User: What is the target, and where does the binder sit?

Model: It is a bacterial DUF6922 domain-containing protein. The binder, a nanobody, is modelled against a largely helical surface with both hydrophobic and charged side chains. All structures and outcomes here are computed predictions, not laboratory measurements.

User: The target sequence is: MSAKLPLDLKRYFWDVDFKDLDLRTDAYFILKRIIDRGNTPALKWALSQYSADQIKELVLNSRDLSRKTANFWTKLFALDPKQVPCLVKPYSRIPFGVSPN

The starting nanobody is: QVQLQESGGGLVQAGGSLRLSCATSTHLSSNFPVAWFRQAPGKEREFVAVLFVGNGSTDYANSVKNRFTISRDNAKNTVYLQMNSLKPEDTAVYYCAAVSLDNLDLDRDDYLNWGQGTQVTVSS

The predicted pose of the binder on its target:
């Protein structure tokens, strides 16, 4: 028995078949997309469907959230930013051979 | 922008209980998180608890787990923090904060709307 997303969320899931998304088995994919890209109604929906623990787990483990989204939830949960992958500066951001100036 | 008013602070002996209230200017039915933070003198503000009003999901700082309970009364637009087995280390100004989802802008770092705070003092 599958639970389905409201149709007004379809616009956030352009890269998959929207009809195949399941609220339980695809929870982290759905949650990640909505907290990162959703408008206010979409975010309200996500916060009614998913728990604080699921959001916290997502933030602590995902490498695919925008820095702004990761920062917001990190501040809300008072997480250590060094434990949040999307807030950790990549080791080598400067391409090989590029002067820092 | 949501307005927040804390109340219920006071002086209590160690081992005692206290219930804080956070009255909000908006209906709690709007599915936004409400959180409690605290700040002891000379220390940074620290997270205490959060409630996702829409589904009732909660989370707590480890230092208060099993002693503090966050809850709500939707009819009164109020979030509560029940504090049991209080310790002197719980002495702080307690603040409630809410995300205003109607004005949420993820490009900003100031998403939380804060109350004025209520003092809790736990004596030995």

How are the candidates compared?

Model: Each adds binder mutations to the best design so far, the parent sequence, and is judged against it. Numbering runs sequentially along each chain, without an antibody scheme.

User: Tell me whether V50L, N55F and L104G affect binding.

Model: They seem to: predicted binding weakens. In the parent sequence, Val50 touches target Phe77, Leu104 touches target Leu43, and Asn55 hydrogen-bonds to the target backbone at Leu47 and Tyr50. Phenylalanine cannot make those bonds, and glycine removes a side chain. Either may matter, but the candidate has no reliable pose to inspect.

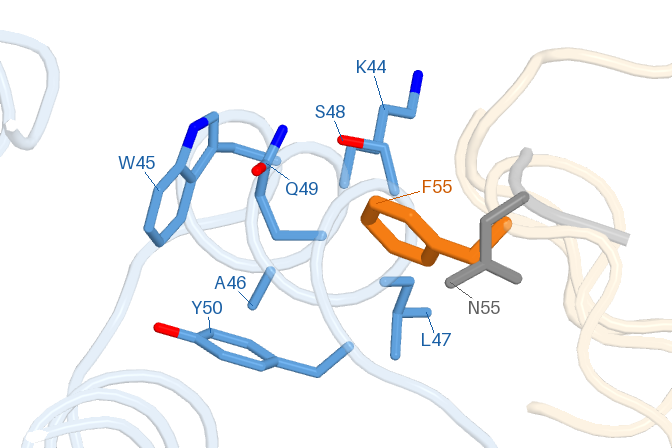
N55F overlaid on the parent pose near target Leu47, Ser48 and Tyr50, with the old side chain gray, the new one orange and target residues blue. The close-ups each come from a single predicted structure, whose polar contacts are dashed; the text counts only contacts that most of the models share.

User: Should N31Q, L104Y and Y111W be considered a gain-of-binding variant?

Model: No, predicted binding is neutral. Tyr104 adds target Phe72 to its Leu43 contact, and Trp111 reaches target Lys75 as well as Phe72. Gln31 loses touch with target Lys44, possibly offsetting that packing.

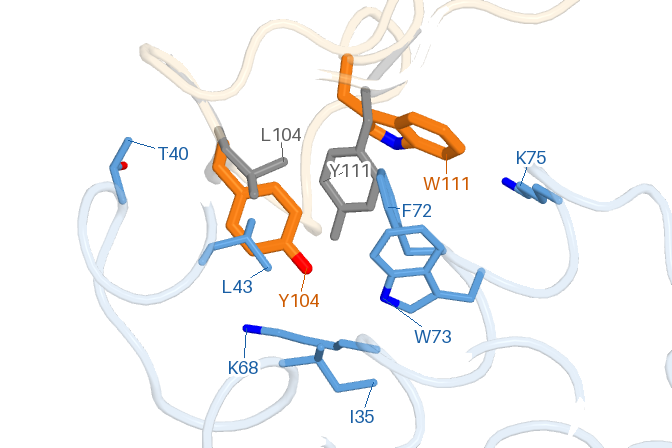
L104Y and Y111W beside target Leu43, Phe72 and Lys75.

User: If we introduced S57H, L101W and D107E, should we expect improvement?

Model: No, expect a steep decline. Ser57 bonds to the backbone of target Ala52, Leu101 nestles against target Leu43, Lys44 and Leu47, and Asp107 pairs with target Lys68. Larger replacements may crowd these spots, though no dependable pose emerges.

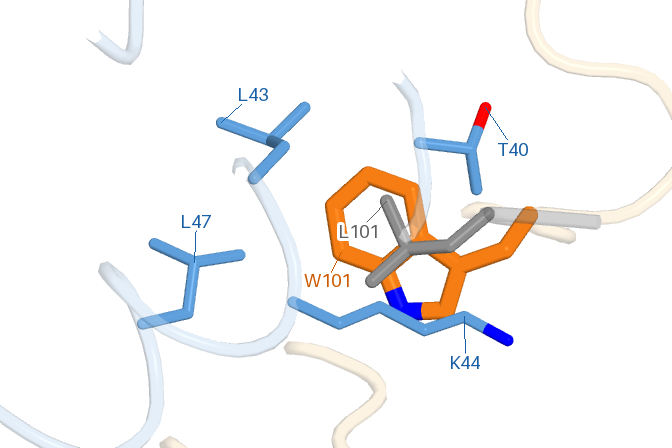
L101W near target Thr40, Leu43, Lys44 and Leu47.

User: Would N31D with D107Q disrupt binding?

Model: Yes, predicted binding suffers. Asp31 could attract target Lys44, which Asn31 touches, but Gln107 gives up the charge that pairs with target Lys68. The pose is too uncertain to assign blame.

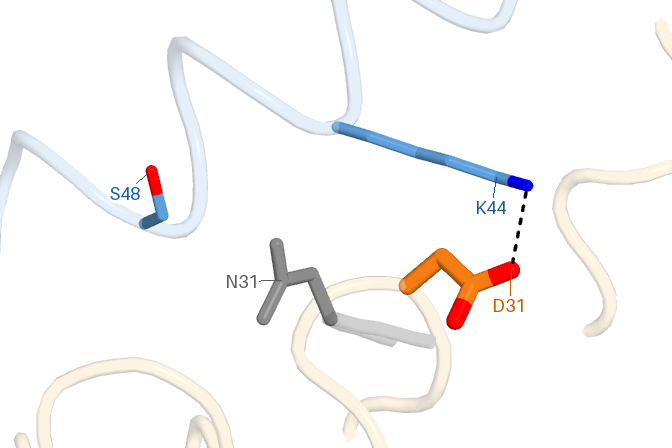
N31D near target Lys44 and Ser48.

User: Label S57K with L101Y as gain, loss or neutral.

Model: A large predicted loss, with no trustworthy pose. The same small serine and leucine again give way to bulkier residues, suggesting limited room at one or both positions.

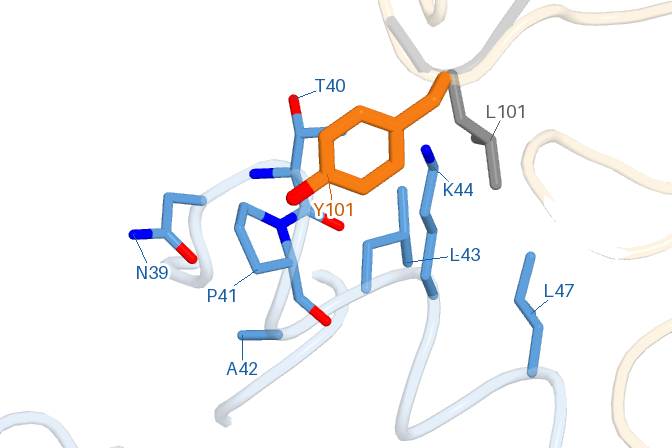
L101Y overlaid on the parent pose near target Thr40, Leu43, Lys44 and Leu47.

User: What's the binding outcome of V99R, L101Y, L104I and D107I?

Model: A sharp predicted reduction, without a settled pose. Arginine puts a charge where Val99 meets target Phe72, Ile104 reshapes the contact with target Leu43, and Ile107 cannot form a salt bridge. An aromatic at 101 is again a suspect.

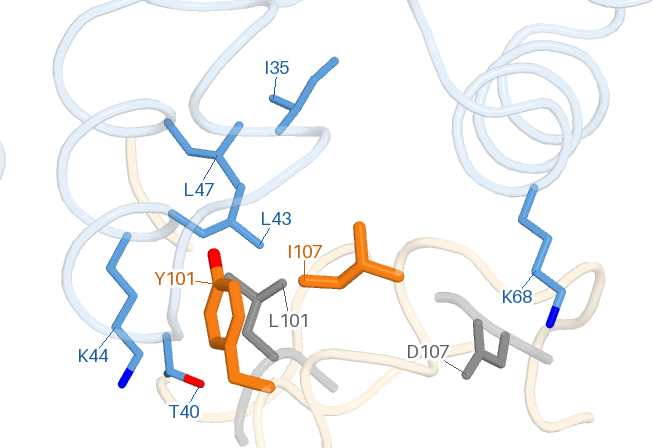
L101Y and D107I near target Leu43, Lys44, Leu47 and Lys68.

User: Tell me whether S30V, F52Y, L101F and D102S affect binding.

Model: They seem to: predicted binding weakens greatly, and the pose becomes uncertain. Phe52 lies against target Ile55, Trp73 and Phe77, greasy surroundings that may not suit a hydroxyl. Position 101 grows again, and Ser102 forfeits a salt bridge to target Lys44, which Ser30 only grazes.

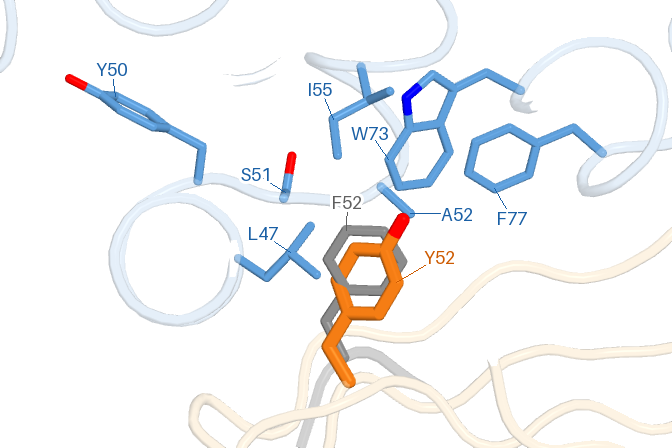
F52Y among target Ala52, Ile55, Trp73 and Phe77.

User: Should S30D, N31F and P33L be considered a gain-of-binding variant?

Model: No, it is predicted to lose binding. Neither Asp30 nor Phe31 holds target Lys44, and Leu33 keeps target Leu76 but loses Leu47. The binder shifts, bringing its Phe32 onto target Leu47 and Trp73 while its Phe52 leaves target Ser51 and Ile55.

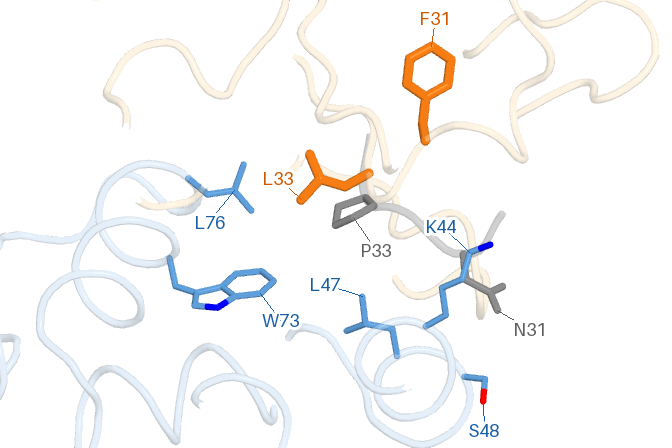
P33L and N31F near target Lys44, Leu47, Trp73 and Leu76.

User: If we introduced P33I, D59S and N103D, should we expect improvement?

Model: Yes, improvement is expected, and this becomes the parent sequence. Ile33 adds target Trp73 to proline's contacts. Asp59 pairs with target Lys56 but sits near the negative Asp53; serine hydrogen-bonds to both, plausibly relieving repulsion. Position 103 makes no steady contact either way. Binder Leu106 also gains target Lys68 and Phe72, although Leu101 loses its backbone bond to target Thr40.

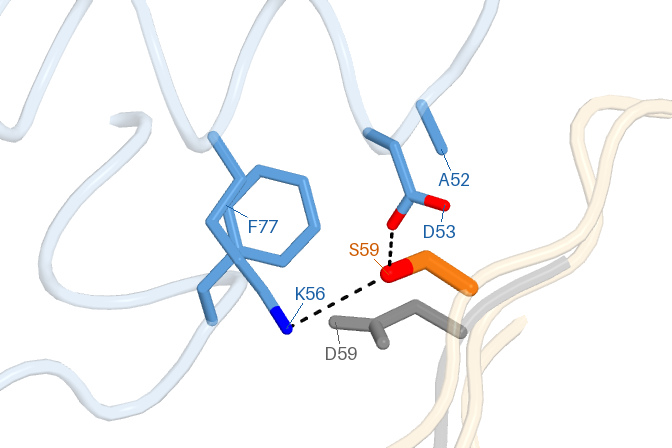
D59S beside target Ala52, Asp53 and Lys56.

User: Would F52H with L106E disrupt binding?

Model: Yes, severely, according to the prediction, and no convincing pose remains. Both mutations put polar groups into hydrophobic contacts, Phe52's with target Ile55 and Trp73 and Leu106's with target Phe72, which probably explains the cost.

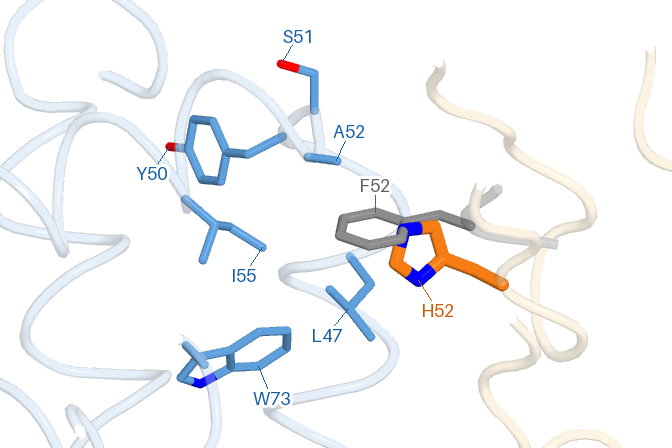
F52H near target Leu47, Ile55 and Trp73.

User: Label S30R, G54I and S59D as gain, loss or neutral.

Model: Neutral, as predicted. Ile54 finds new packing on target Lys44, Leu47 and Ser48, while Arg30 makes no lasting contact. Asp59 regains its salt bridge but also its unfavorable neighbor, target Asp53, and some packing elsewhere is lost. These effects may cancel.

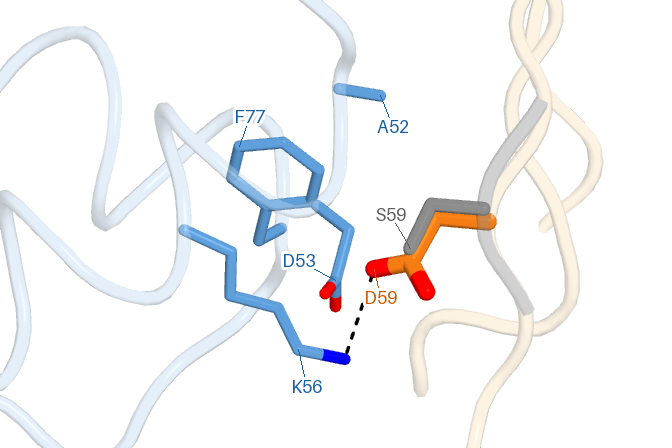
S59D beside target Asp53 and Lys56.

User: What's the binding outcome of N31L, L101Y and D102Y?

Model: A large predicted reduction. Leu31 loses asparagine's hydrogen bond to target Lys44, and Tyr102 makes no steady contact. Tyr101 keeps target Lys44 but loses Leu43 and Leu47, suggesting that a ring fits poorly where leucine sits.

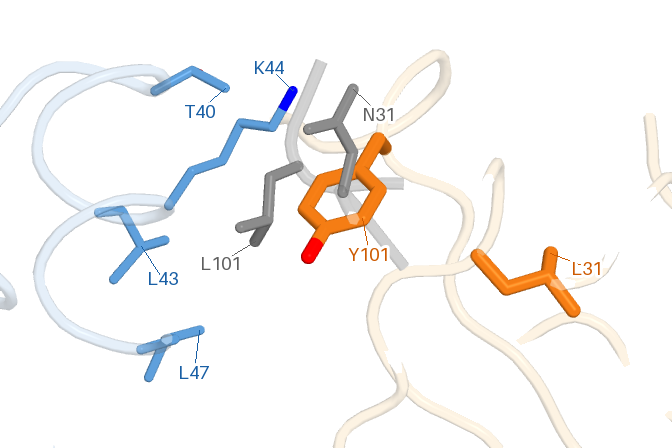
L101Y and N31L near target Leu43, Lys44 and Leu47.

User: Tell me whether T58L, D102N, D107F and Y111I affect binding.

Model: They seem to: predicted binding weakens. Positions 58 and 102 only brush the target, before and after. Phe107 trades the salt bridge with target Lys68 for packing, and Ile111 loses target Lys75 and a hydrogen bond to Phe72's backbone. Those losses may contribute.

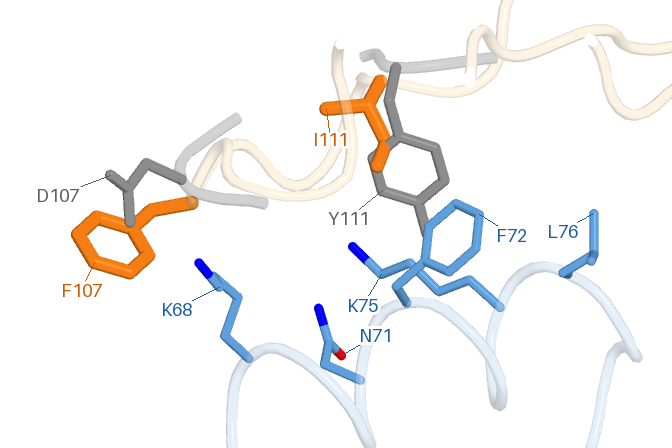
Y111I and D107F near target Lys68, Phe72 and Lys75.

User: Should N31D, L106F, D107G and Y111M be considered a gain-of-binding variant?

Model: Yes, it gains predicted binding and becomes the parent sequence. Asp31 forms a salt bridge with target Lys44, and Phe106 covers target Thr69 as well as Lys68 and Phe72. These apparently outweigh Gly107's lost salt bridge and Met111's retreat to touching only target Phe72. N31D's earlier decline therefore seems to depend on its context.

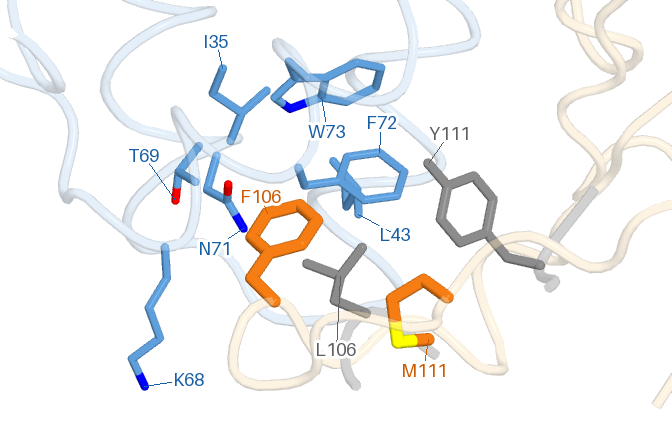
L106F and Y111M near target Lys68, Thr69 and Phe72.

User: If we introduced D31Y, F52V and F106L, should we expect improvement?

Model: No, expect a major decline. Tyr31 abandons target Lys44, Val52 retains only target Leu47, and Leu106 only target Phe72. The smaller side chains probably leave hydrophobic surface uncovered.

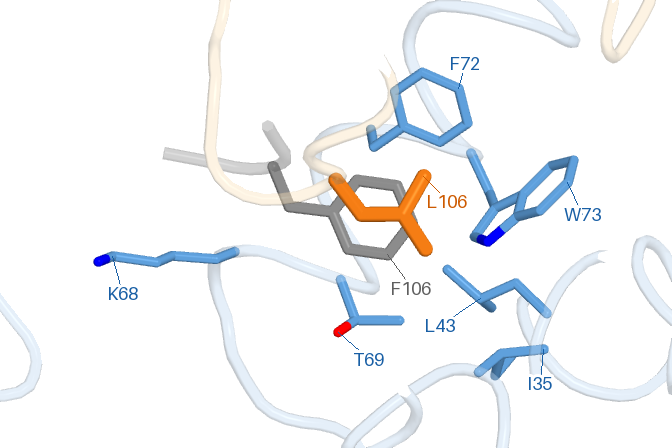
F106L near target Lys68, Thr69 and Phe72.

User: Would G54I with D102N disrupt binding?

Model: No, predicted binding improves, and both are kept. Ile54 rests on target Lys44, Leu47 and Ser48, where glycine has no steady contact. Asn102 replaces a salt bridge to target Lys44 with a hydrogen bond. The added packing is a plausible cause, though neither mutation appears alone.

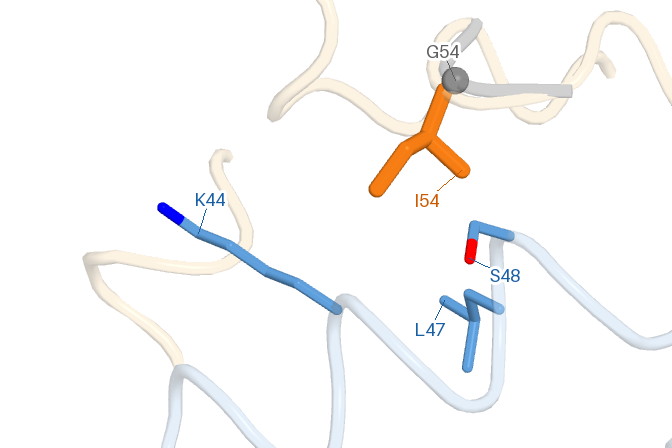
G54I against target Lys44, Leu47 and Ser48.

User: Which design is best overall?

Model: That candidate, with a confidently modelled interface and far better predicted binding than the start. It carries N31D, P33I, G54I, D59S, D102N, N103D, L106F, D107G and Y111M.

Its sequence is: QVQLQESGGGLVQAGGSLRLSCATSTHLSSDFIVAWFRQAPGKEREFVAVLFVINGSTSYANSVKNRFTISRDNAKNTVYLQMNSLKPEDTAVYYCAAVSLNDLDFGRDDMLNWGQGTQVTVSS

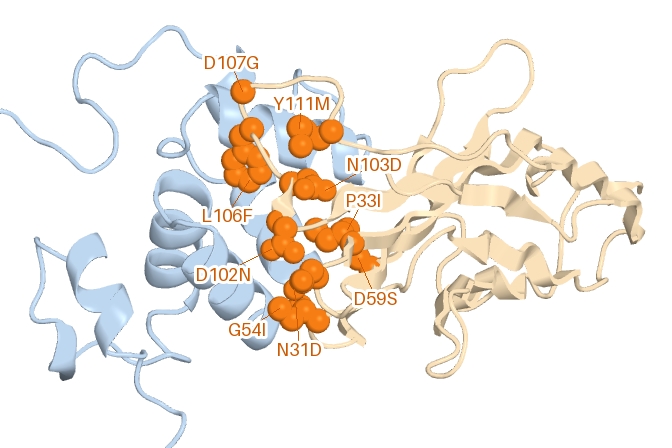
The final complex, with the target pale blue, the binder pale orange and side chains that differ from the start as orange spheres.

User: What does this target want from a binder?

Model: The predictions favor hydrophobic cover for target Leu47, Ile55, Phe72, Trp73 and Leu76, supplied by phenylalanine at binder positions 52 and 106, isoleucine at 33 and 54, and leucine at 101. Around these, they favor compact polar side chains: Asp31 and Asn102 for target Lys44, Asn55 and Ser57 for the target backbone, and neutral Ser59 between target Asp53 and Lys56. The salt bridge from binder position 107 appears dispensable.

They argue against aromatics at 101, replacing Phe52, and bulky residues at 57 or bulky hydrophobics at 31. Because mutations always come in groups, these preferences remain inferences.